Substitutions in a nanobody against a streptococcal putative bacteriocin transport accessory protein

Target, a putative bacteriocin transport accessory protein from Streptococcus: MSSFEESVAQFKEVTAKELSEKLANKEDLVAFIGRPTCPYCQRFVPKLANVIKEESIAVYYLNSGNLEDQSQIMALRNKYDVPTVPGLLVSKAGETKVVCDSSVTEPFISSFIKG

Starting nanobody (numbered sequentially along the chain): QVQLVESGGGLVQAGGSLRLSCAASGSVSSLAYVGWYRQAPGKQREVVATSAMDEPLYYADSVKGRFTISRDNDKNTVDLQMNNLKPEDTADYYCRALPPDSHSPDDSYWGQGTQVTVSS

Co-folded model of the target and the binder:
Amino acid sequence: MSSFEESVAQFKEVTAKELSEKLANKEDLVAFIGRPTCPYCQRFVPKLANVIKEESIAVYYLNSGNLEDQSQIMALRNKYDVPTVPGLLVSKAGETKVVCDSSVTEPFISSFIKG
Amino acid sequence: QVQLVESGGGLVQAGGSLRLSCAASGSVSSLAYVGWYRQAPGKQREVVATSAMDEPLYYADSVKGRFTISRDNDKNTVDLQMNNLKPEDTADYYCRALPPDSHSPDDSYWGQGTQVTVSS
């Protein structure tokens, strides 16, 4: 099992419809948007998994490689401004913020989620 | 550092066509994301079409079937072919790019824009 697969096994996979509904309802959440075939995602996601495991944080996973969900995934990404993957989207108190940077450190990821 | 320069805007009759081009200072094939955006007077900037590396092309519903985004490696441009233009397509059009591993969507490189006016 790849490091990517081991990491995302700790997340809850959602469809674009499910994630869009949660965001429209202004739910507090953390979402990872990416795909197993992306080298930048493969570098990023183990770091995210370490942070959420140590801090007991729930994370949703939107698989950007899902062809059957492609149209709705792209619509969600454009609405919330997630131009590239890996994307880390945080919704808190009805506000969203996004970072698209596979080189961020685990302390940065922790601060981004909690801030 | 990526510099982007748009061209091809102008005045066109409804039903006409325009081709916008976005010249990039680096290789267009190395950009992780390119997109065309537009902003009509008094409205928010909106996405028109996007091309992210190894991902499907995206088009806004209002332009789907009429507009085509492409990367032209020979000219080193990102192009937007606009067919069957309508007065509601009147806007400033902006090119956007991100290299690999940008820190935030807010770190995008933007062109200065090119004006498209579609008369009825």

All structures and binding outcomes here are computed predictions, and none has been measured experimentally.

1. The starting nanobody, the first baseline, receives Leu98 to Thr and His103 to Thr in CDR3. Leu98 rests against target Pro83, and His103 grazes target Val99, Cys100 and Asp101. Predicted affinity is greatly reduced, and the baseline stays. No reliable pose emerges. Threonine may offer Pro83 too little nonpolar surface, but the two effects cannot be separated.

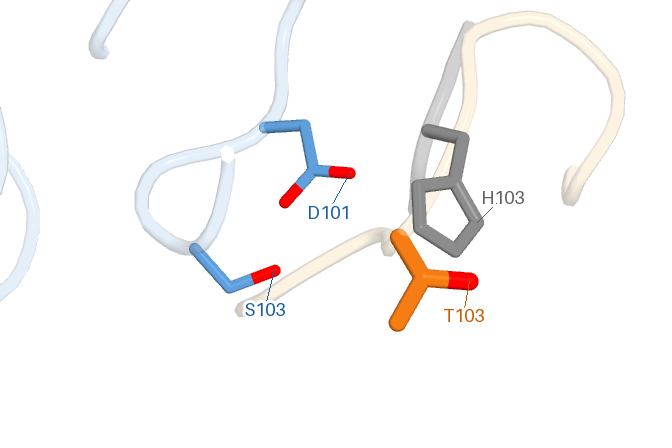
His103 to Thr near target Asp101 and Ser103, with the old side chain gray, the new one orange and target residues blue. Dashes in these pictures mark polar contacts in a single prediction; the text follows the consensus of the predictions, so the two can differ.

2. Tyr58 to Phe removes a hydroxyl from a CDR2 ring lying against target Met74 and Asn78. The substitution is predicted to be roughly neutral for binding and is not kept. Phenylalanine preserves both contacts, although binder Pro105 loses touch with target Cys100. The ring, more than its hydroxyl, appears to matter on this helix.

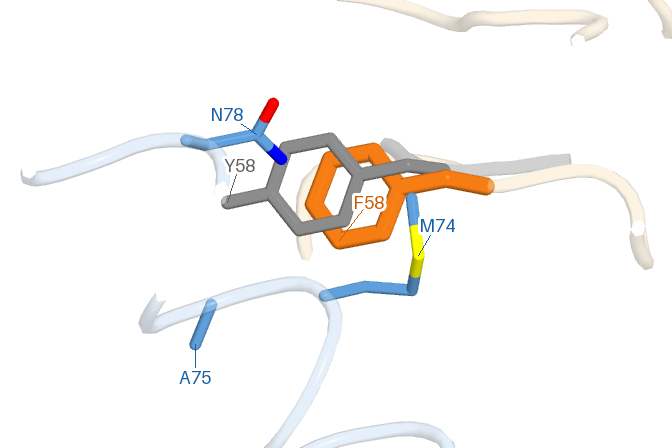
Tyr58 to Phe beside target Met74, Ala75 and Asn78.

3. Ala32 to Val in CDR1 accompanies Arg96 to Lys in CDR3. Ala32 brushes target Thr84, and Arg96 forms a salt bridge with target Asp81. As modelled, the variant is probably a much worse binder, and it is dropped. Valine still brushes Thr84 and lysine retains the salt bridge, so the contacts do not explain the loss.

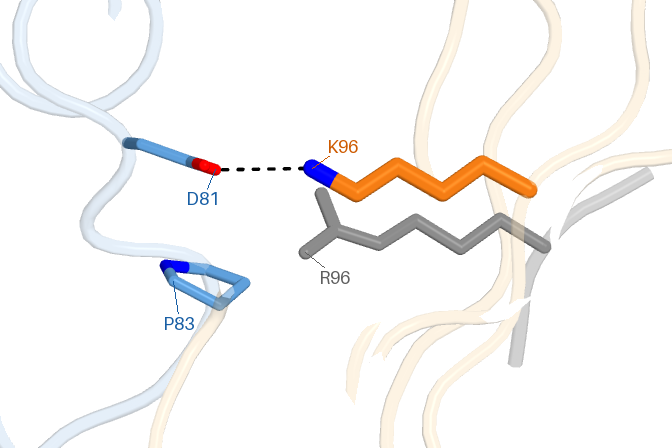
Arg96 to Lys near target Asp81 and Pro83.

4. Asp54 to Ile replaces a CDR2 carboxylate in marginal contact with target Arg35. This sharply weakens predicted affinity, leaving the baseline in place. The model cannot position the variant with confidence. Aspartate may matter through its attraction to the arginine or by shaping the CDR2 turn, roles that a branched hydrocarbon would fill poorly.

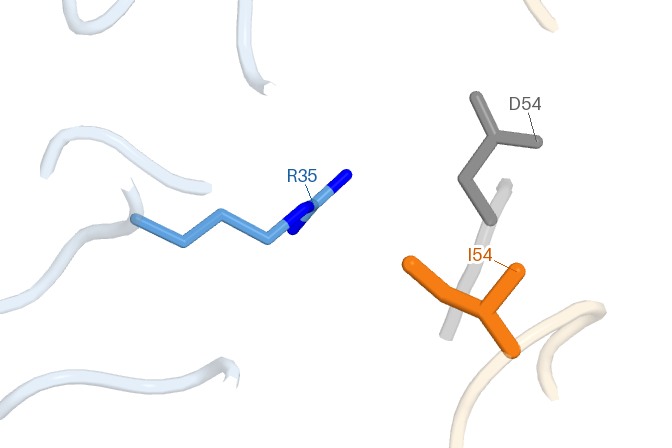
Asp54 to Ile beside target Arg35.

5. Pro56 to Ser in CDR2 is paired with His103 to Met. Pro56 lies against target Gln70, while His103 skims target Val99, Cys100 and Asp101. The computed interaction is far weaker than that of the baseline, which stands. Serine makes no persistent target contact, methionine only skims Cys100 and Asp101, and binder Tyr33 leaves target Thr84. Losing proline's packing and rigidity may contribute, though neither substitution is tested alone.

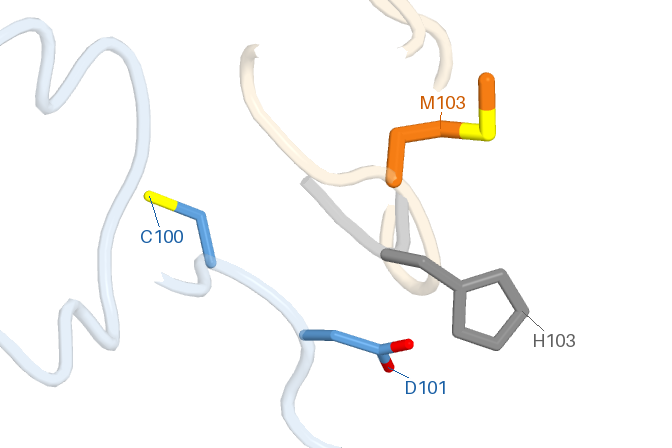
His103 to Met near target Cys100 and Asp101.

6. Thr50 to Ala and Tyr58 to Lys alter two CDR2 residues facing target Met74 and Asn78, which Thr50 touches lightly and Tyr58 packs against. Predicted affinity falls steeply, and both are discarded. No dependable pose is found. Since phenylalanine is tolerated at position 58, loss of the ring is a plausible cause, as is a positive charge near target Arg77; Ala50 may also contribute.

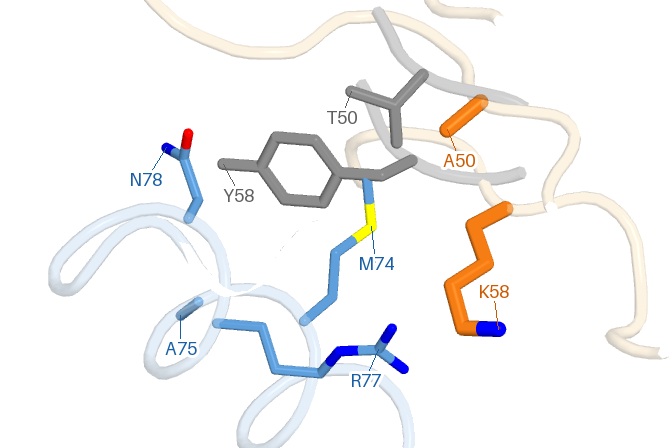
Tyr58 to Lys and Thr50 to Ala near target Met74, Arg77 and Asn78.

7. His103 to Asp introduces a negative charge where histidine lightly meets target Val99, Cys100 and Asp101. The substitution is predicted to be detrimental to binding and is not adopted. Aspartate contacts target Tyr40 and Ser102, hydrogen-bonds to Ser102 and, through the backbone, to Thr84, and sits near target Asp101. Binder Asp101 and Ser104 also gain hydrogen bonds, but binder Tyr33, Leu98 and Pro105 lose packing on target Thr84, Pro83 and Asp81, respectively. Charge repulsion and lost packing probably outweigh the added bonds.

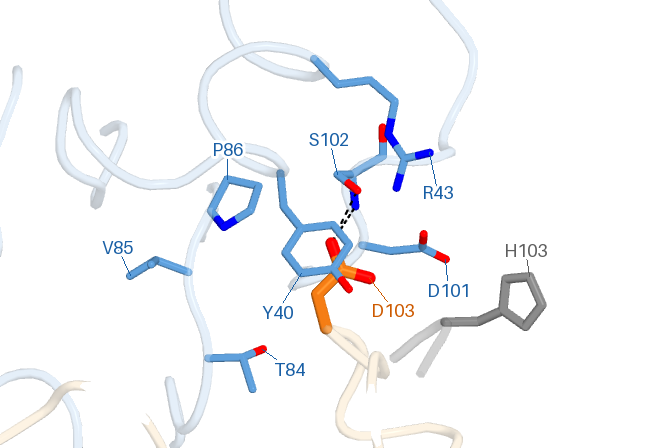
His103 to Asp near target Tyr40, Thr84, Asp101 and Ser102, with the old binder laid onto the new pose.

8. Glu55 to Leu and Tyr58 to Thr both fall in CDR2. Glu55 forms salt bridges with target Arg35 and Arg77, and Tyr58 covers target Met74 and Asn78. The result is probably a much worse binder by prediction, so the baseline holds. Its placement is uncertain. Leucine cannot pair with the arginines and threonine lacks the ring's broad surface; either loss could be responsible.

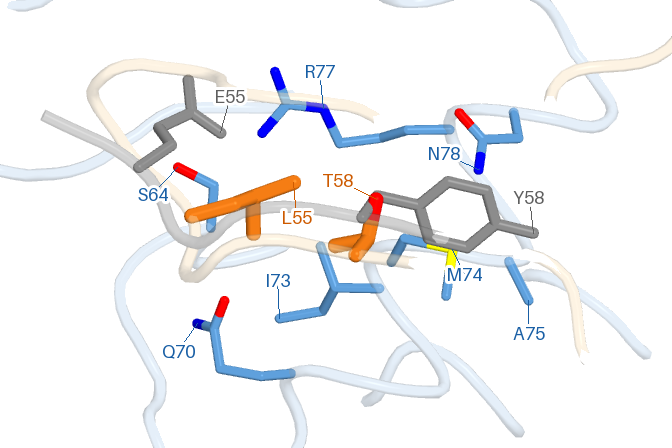
Glu55 to Leu and Tyr58 to Thr near target Met74, Arg77 and Asn78.

9. Arg96 to Asp reverses the charge of the CDR3 residue paired with target Asp81. This greatly weakens predicted affinity and is rejected. No credible pose remains. The reversal probably turns attraction into repulsion, in a region where binder Asp106 already lies close to the same target carboxylate.

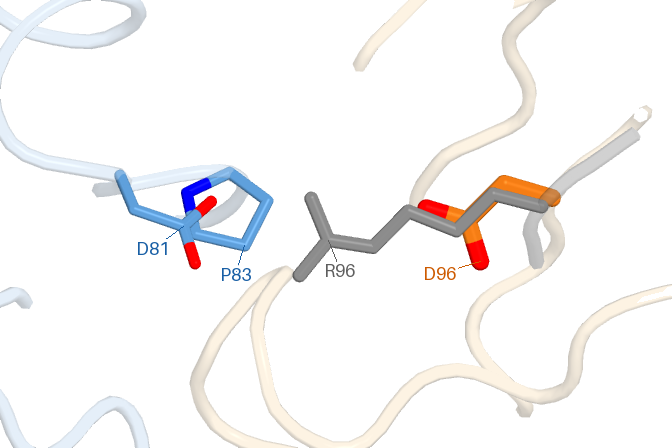
Arg96 to Asp near target Asp81 and Pro83, with the variant laid onto the baseline pose.

10. Pro100 to Phe changes a CDR3 residue that only just reaches target Tyr40. Carrying it, the binder forms a stronger predicted interaction, and the variant becomes the baseline. Phenylalanine packs against Tyr40. Binder Asp101 now presses on target Asp101 and Ser102, and binder Ser102 gains a backbone hydrogen bond with target Cys100, while binder Tyr33 leaves target Thr84. The gain likely reflects aromatic packing, perhaps helped by freeing the backbone from proline's constraint.

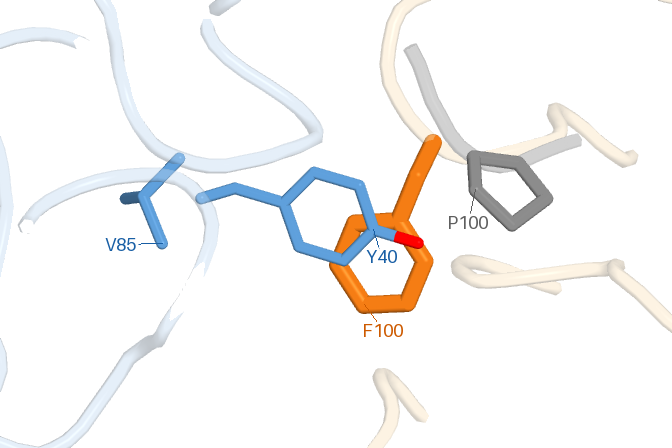
Pro100 to Phe beside target Tyr40 and Val85.

11. Phe100 to Trp and Pro105 to Asn are combined in CDR3. Phe100 sits against target Tyr40, and Pro105 against target Asp81, Pro83 and Val98. Predicted affinity is much lower, so the baseline is retained. Tryptophan still meets Tyr40, but asparagine trades proline's packing for a hydrogen bond to the Asp81 backbone, and binder Asp101 loses some contacts. A polar side chain probably suits this largely nonpolar patch poorly, although tryptophan's bulk may share the cost.

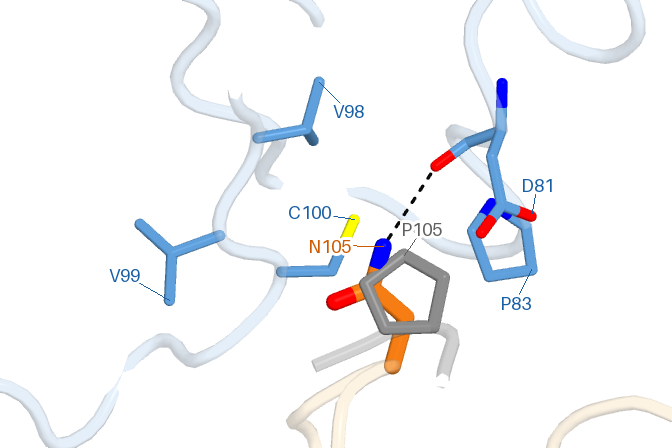
Pro105 to Asn near target Asp81, Pro83, Val98 and Cys100.

12. Met53 to His in CDR2 accompanies Asp101 to Gly in CDR3. Met53 grazes target Arg35. Binder Asp101 contacts target Tyr40, Asp101 and Ser102, hydrogen-bonding to Ser102 but placing like charges together. The pair is predicted to benefit binding and enters the baseline. Histidine lightly touches Arg35 and Tyr40, while glycine has no lasting target contact. Binder Asp54 gains a salt bridge with Arg35 as binder Glu55 loses packing there, and binder Ser102 loses its backbone bond to target Cys100. Relieved repulsion and the new salt bridge are plausible reasons, but neither substitution can be credited alone.

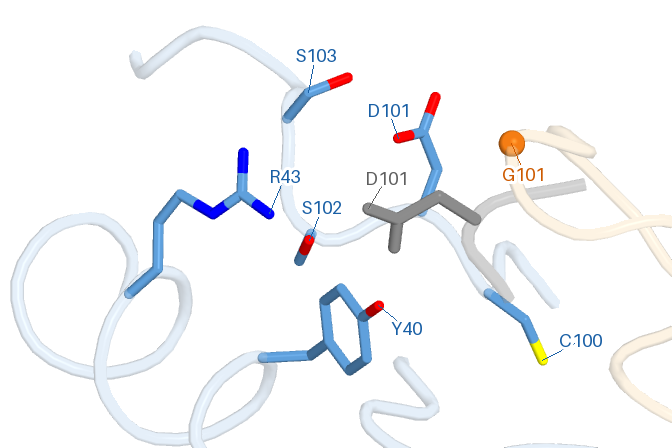
Asp101 to Gly near target Tyr40, Arg43, Asp101 and Ser102.

13. Glu55 to Leu is now paired with Ser102 to Glu in CDR3. Glu55 bridges target Arg35 and Arg77, and binder Ser102 lightly contacts target Cys100 and Asp101. Prediction marks this as probably a far worse binder, and it is set aside. The pose is unresolved. As in trial 8, leucine removes a partner for the arginines, while the new glutamate may also be repelled by target Asp101.

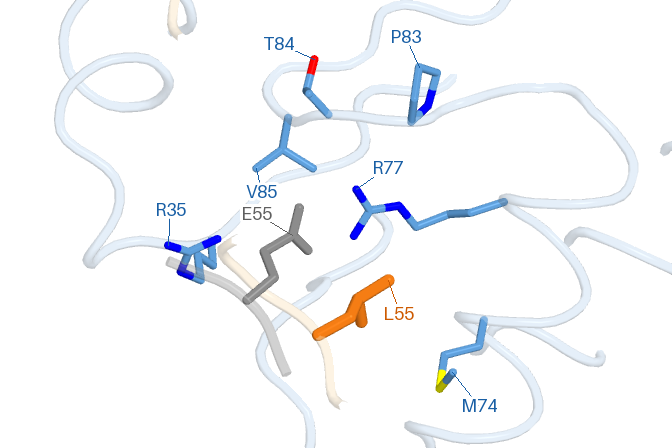
Glu55 to Leu near target Arg35, Met74 and Arg77.

14. Tyr33 to Glu in CDR1 is combined with Pro105 to Met. Both original residues lie against target Pro83, and Pro105 also meets target Asp81, Val98 and Cys100. The pair strongly weakens predicted affinity and is not carried forward. No trustworthy pose is obtained. A carboxylate likely substitutes poorly for a ring against proline, and flexible methionine may fail to hold the loop as Pro105 does.

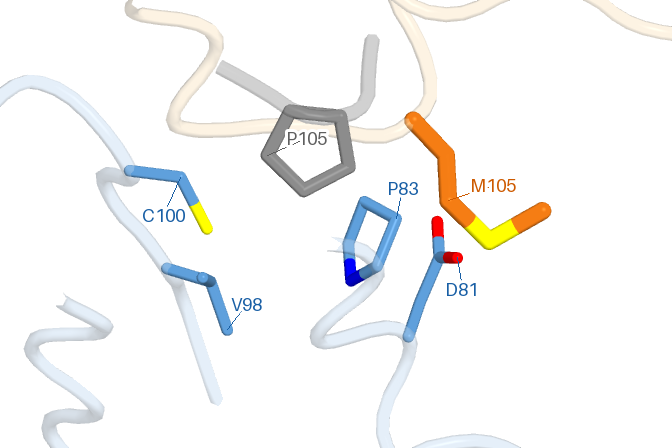
Pro105 to Met near target Asp81, Pro83, Val98 and Cys100, with the variant laid onto the baseline pose.

15. Ser102 to Ala and His103 to Pro alter adjacent CDR3 residues. Binder Ser102 skims target Cys100 and Asp101. In this baseline, His103 packs against target Val99, Asp101 and Phe108, hydrogen-bonds to Asp101 and pairs backbone to backbone with Cys100. The variant's modelled interaction is far weaker, and the baseline stays. Alanine keeps serine's light contacts. Proline retains the backbone bond and Asp101 packing but loses the other contacts, suggesting that reaching Val99 and Phe108 matters, although alanine's effect is not isolated.

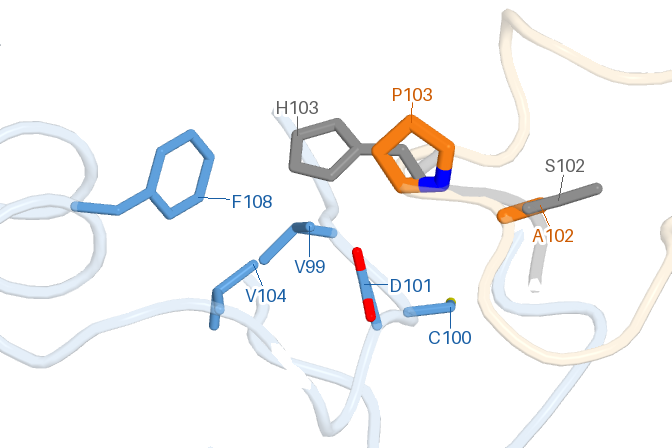
His103 to Pro and Ser102 to Ala near target Val99, Cys100, Asp101 and Phe108.

16. Ala32 to Lys is paired with His103 to Ile. Ala32 brushes target Thr84, while His103 lies against target Val99, Asp101 and Phe108, with hydrogen bonds to Asp101 and the Cys100 backbone. Predicted affinity is improved, and both substitutions join the baseline. Lysine packs along Thr84 and hydrogen-bonds to the Cys100 backbone. Isoleucine gives up the Asp101 hydrogen bond, keeps the other contacts and adds target Val104. Binder Tyr33 regains Thr84, His53 settles against target Tyr40 and Tyr58 hydrogen-bonds to target Asn78, while Leu98 leaves target Pro83. Lysine's reach and isoleucine's fit to a hydrophobic patch may both help.

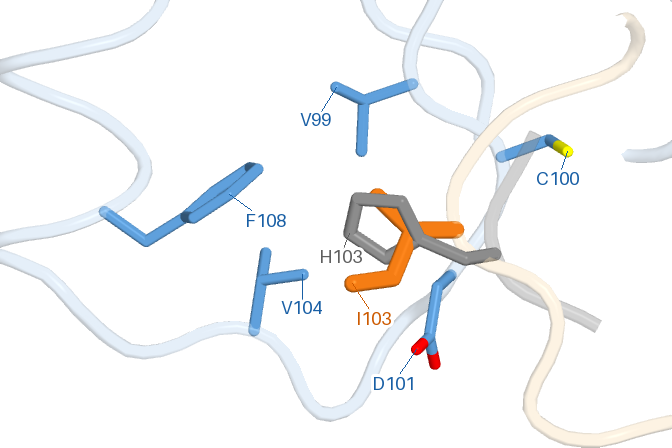
His103 to Ile among target Val99, Cys100, Asp101, Val104 and Phe108.

17. Ile103 to Trp and Ser104 to Leu enlarge two CDR3 side chains. Ile103 sits against target Val99, Asp101, Val104 and Phe108, and Ser104 grazes target Val98 and Cys100. The pair is predicted to be highly detrimental to binding and is discarded. Tryptophan keeps the backbone bond to Cys100 and most packing but loses Val99, which leucine now contacts; binder Lys32 gains a salt bridge with target Asp101. These contacts do not readily explain so large a loss, though crowding is possible.

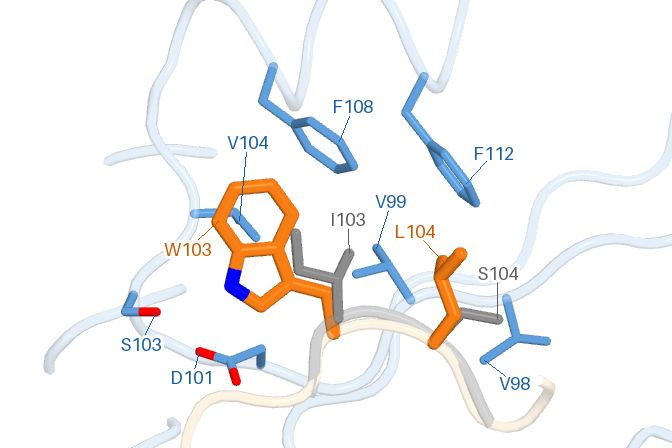
Ile103 to Trp and Ser104 to Leu near target Val98, Val99, Val104 and Phe108.

The best design is that of trial 16, carrying Ala32 to Lys, Met53 to His, Pro100 to Phe, Asp101 to Gly and His103 to Ile. Its interface is modelled with confidence, and it is predicted to bind far better than the starting nanobody.

Final sequence: QVQLVESGGGLVQAGGSLRLSCAASGSVSSLKYVGWYRQAPGKQREVVATSAHDEPLYYADSVKGRFTISRDNDKNTVDLQMNNLKPEDTADYYCRALPFGSISPDDSYWGQGTQVTVSS

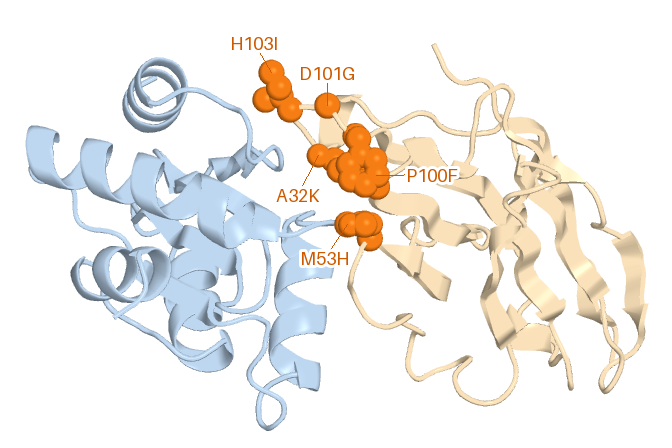
The whole final complex, with the target pale blue, the binder pale orange and side chains that differ from the start as orange spheres.

For this target, the predictions favor aromatic rings at binder position 100, against target Tyr40, and position 58, against target Met74 and Asn78. They favor acidic residues at binder positions 54 and 55 for target Arg35 and Arg77, and arginine at 96 for target Asp81. With less certainty, because the substitutions come in pairs, they favor binder Ile103 on target Val99, Val104 and Phe108, Lys32 reaching the target Cys100 backbone, His53 beside Tyr40, glycine at 101, and Tyr33 and Pro105 around target Pro83. They disfavor new carboxylates near target Asp81 or Asp101, added bulk at binder positions 103 and 104 together, and trading nonpolar packing for hydrogen bonds.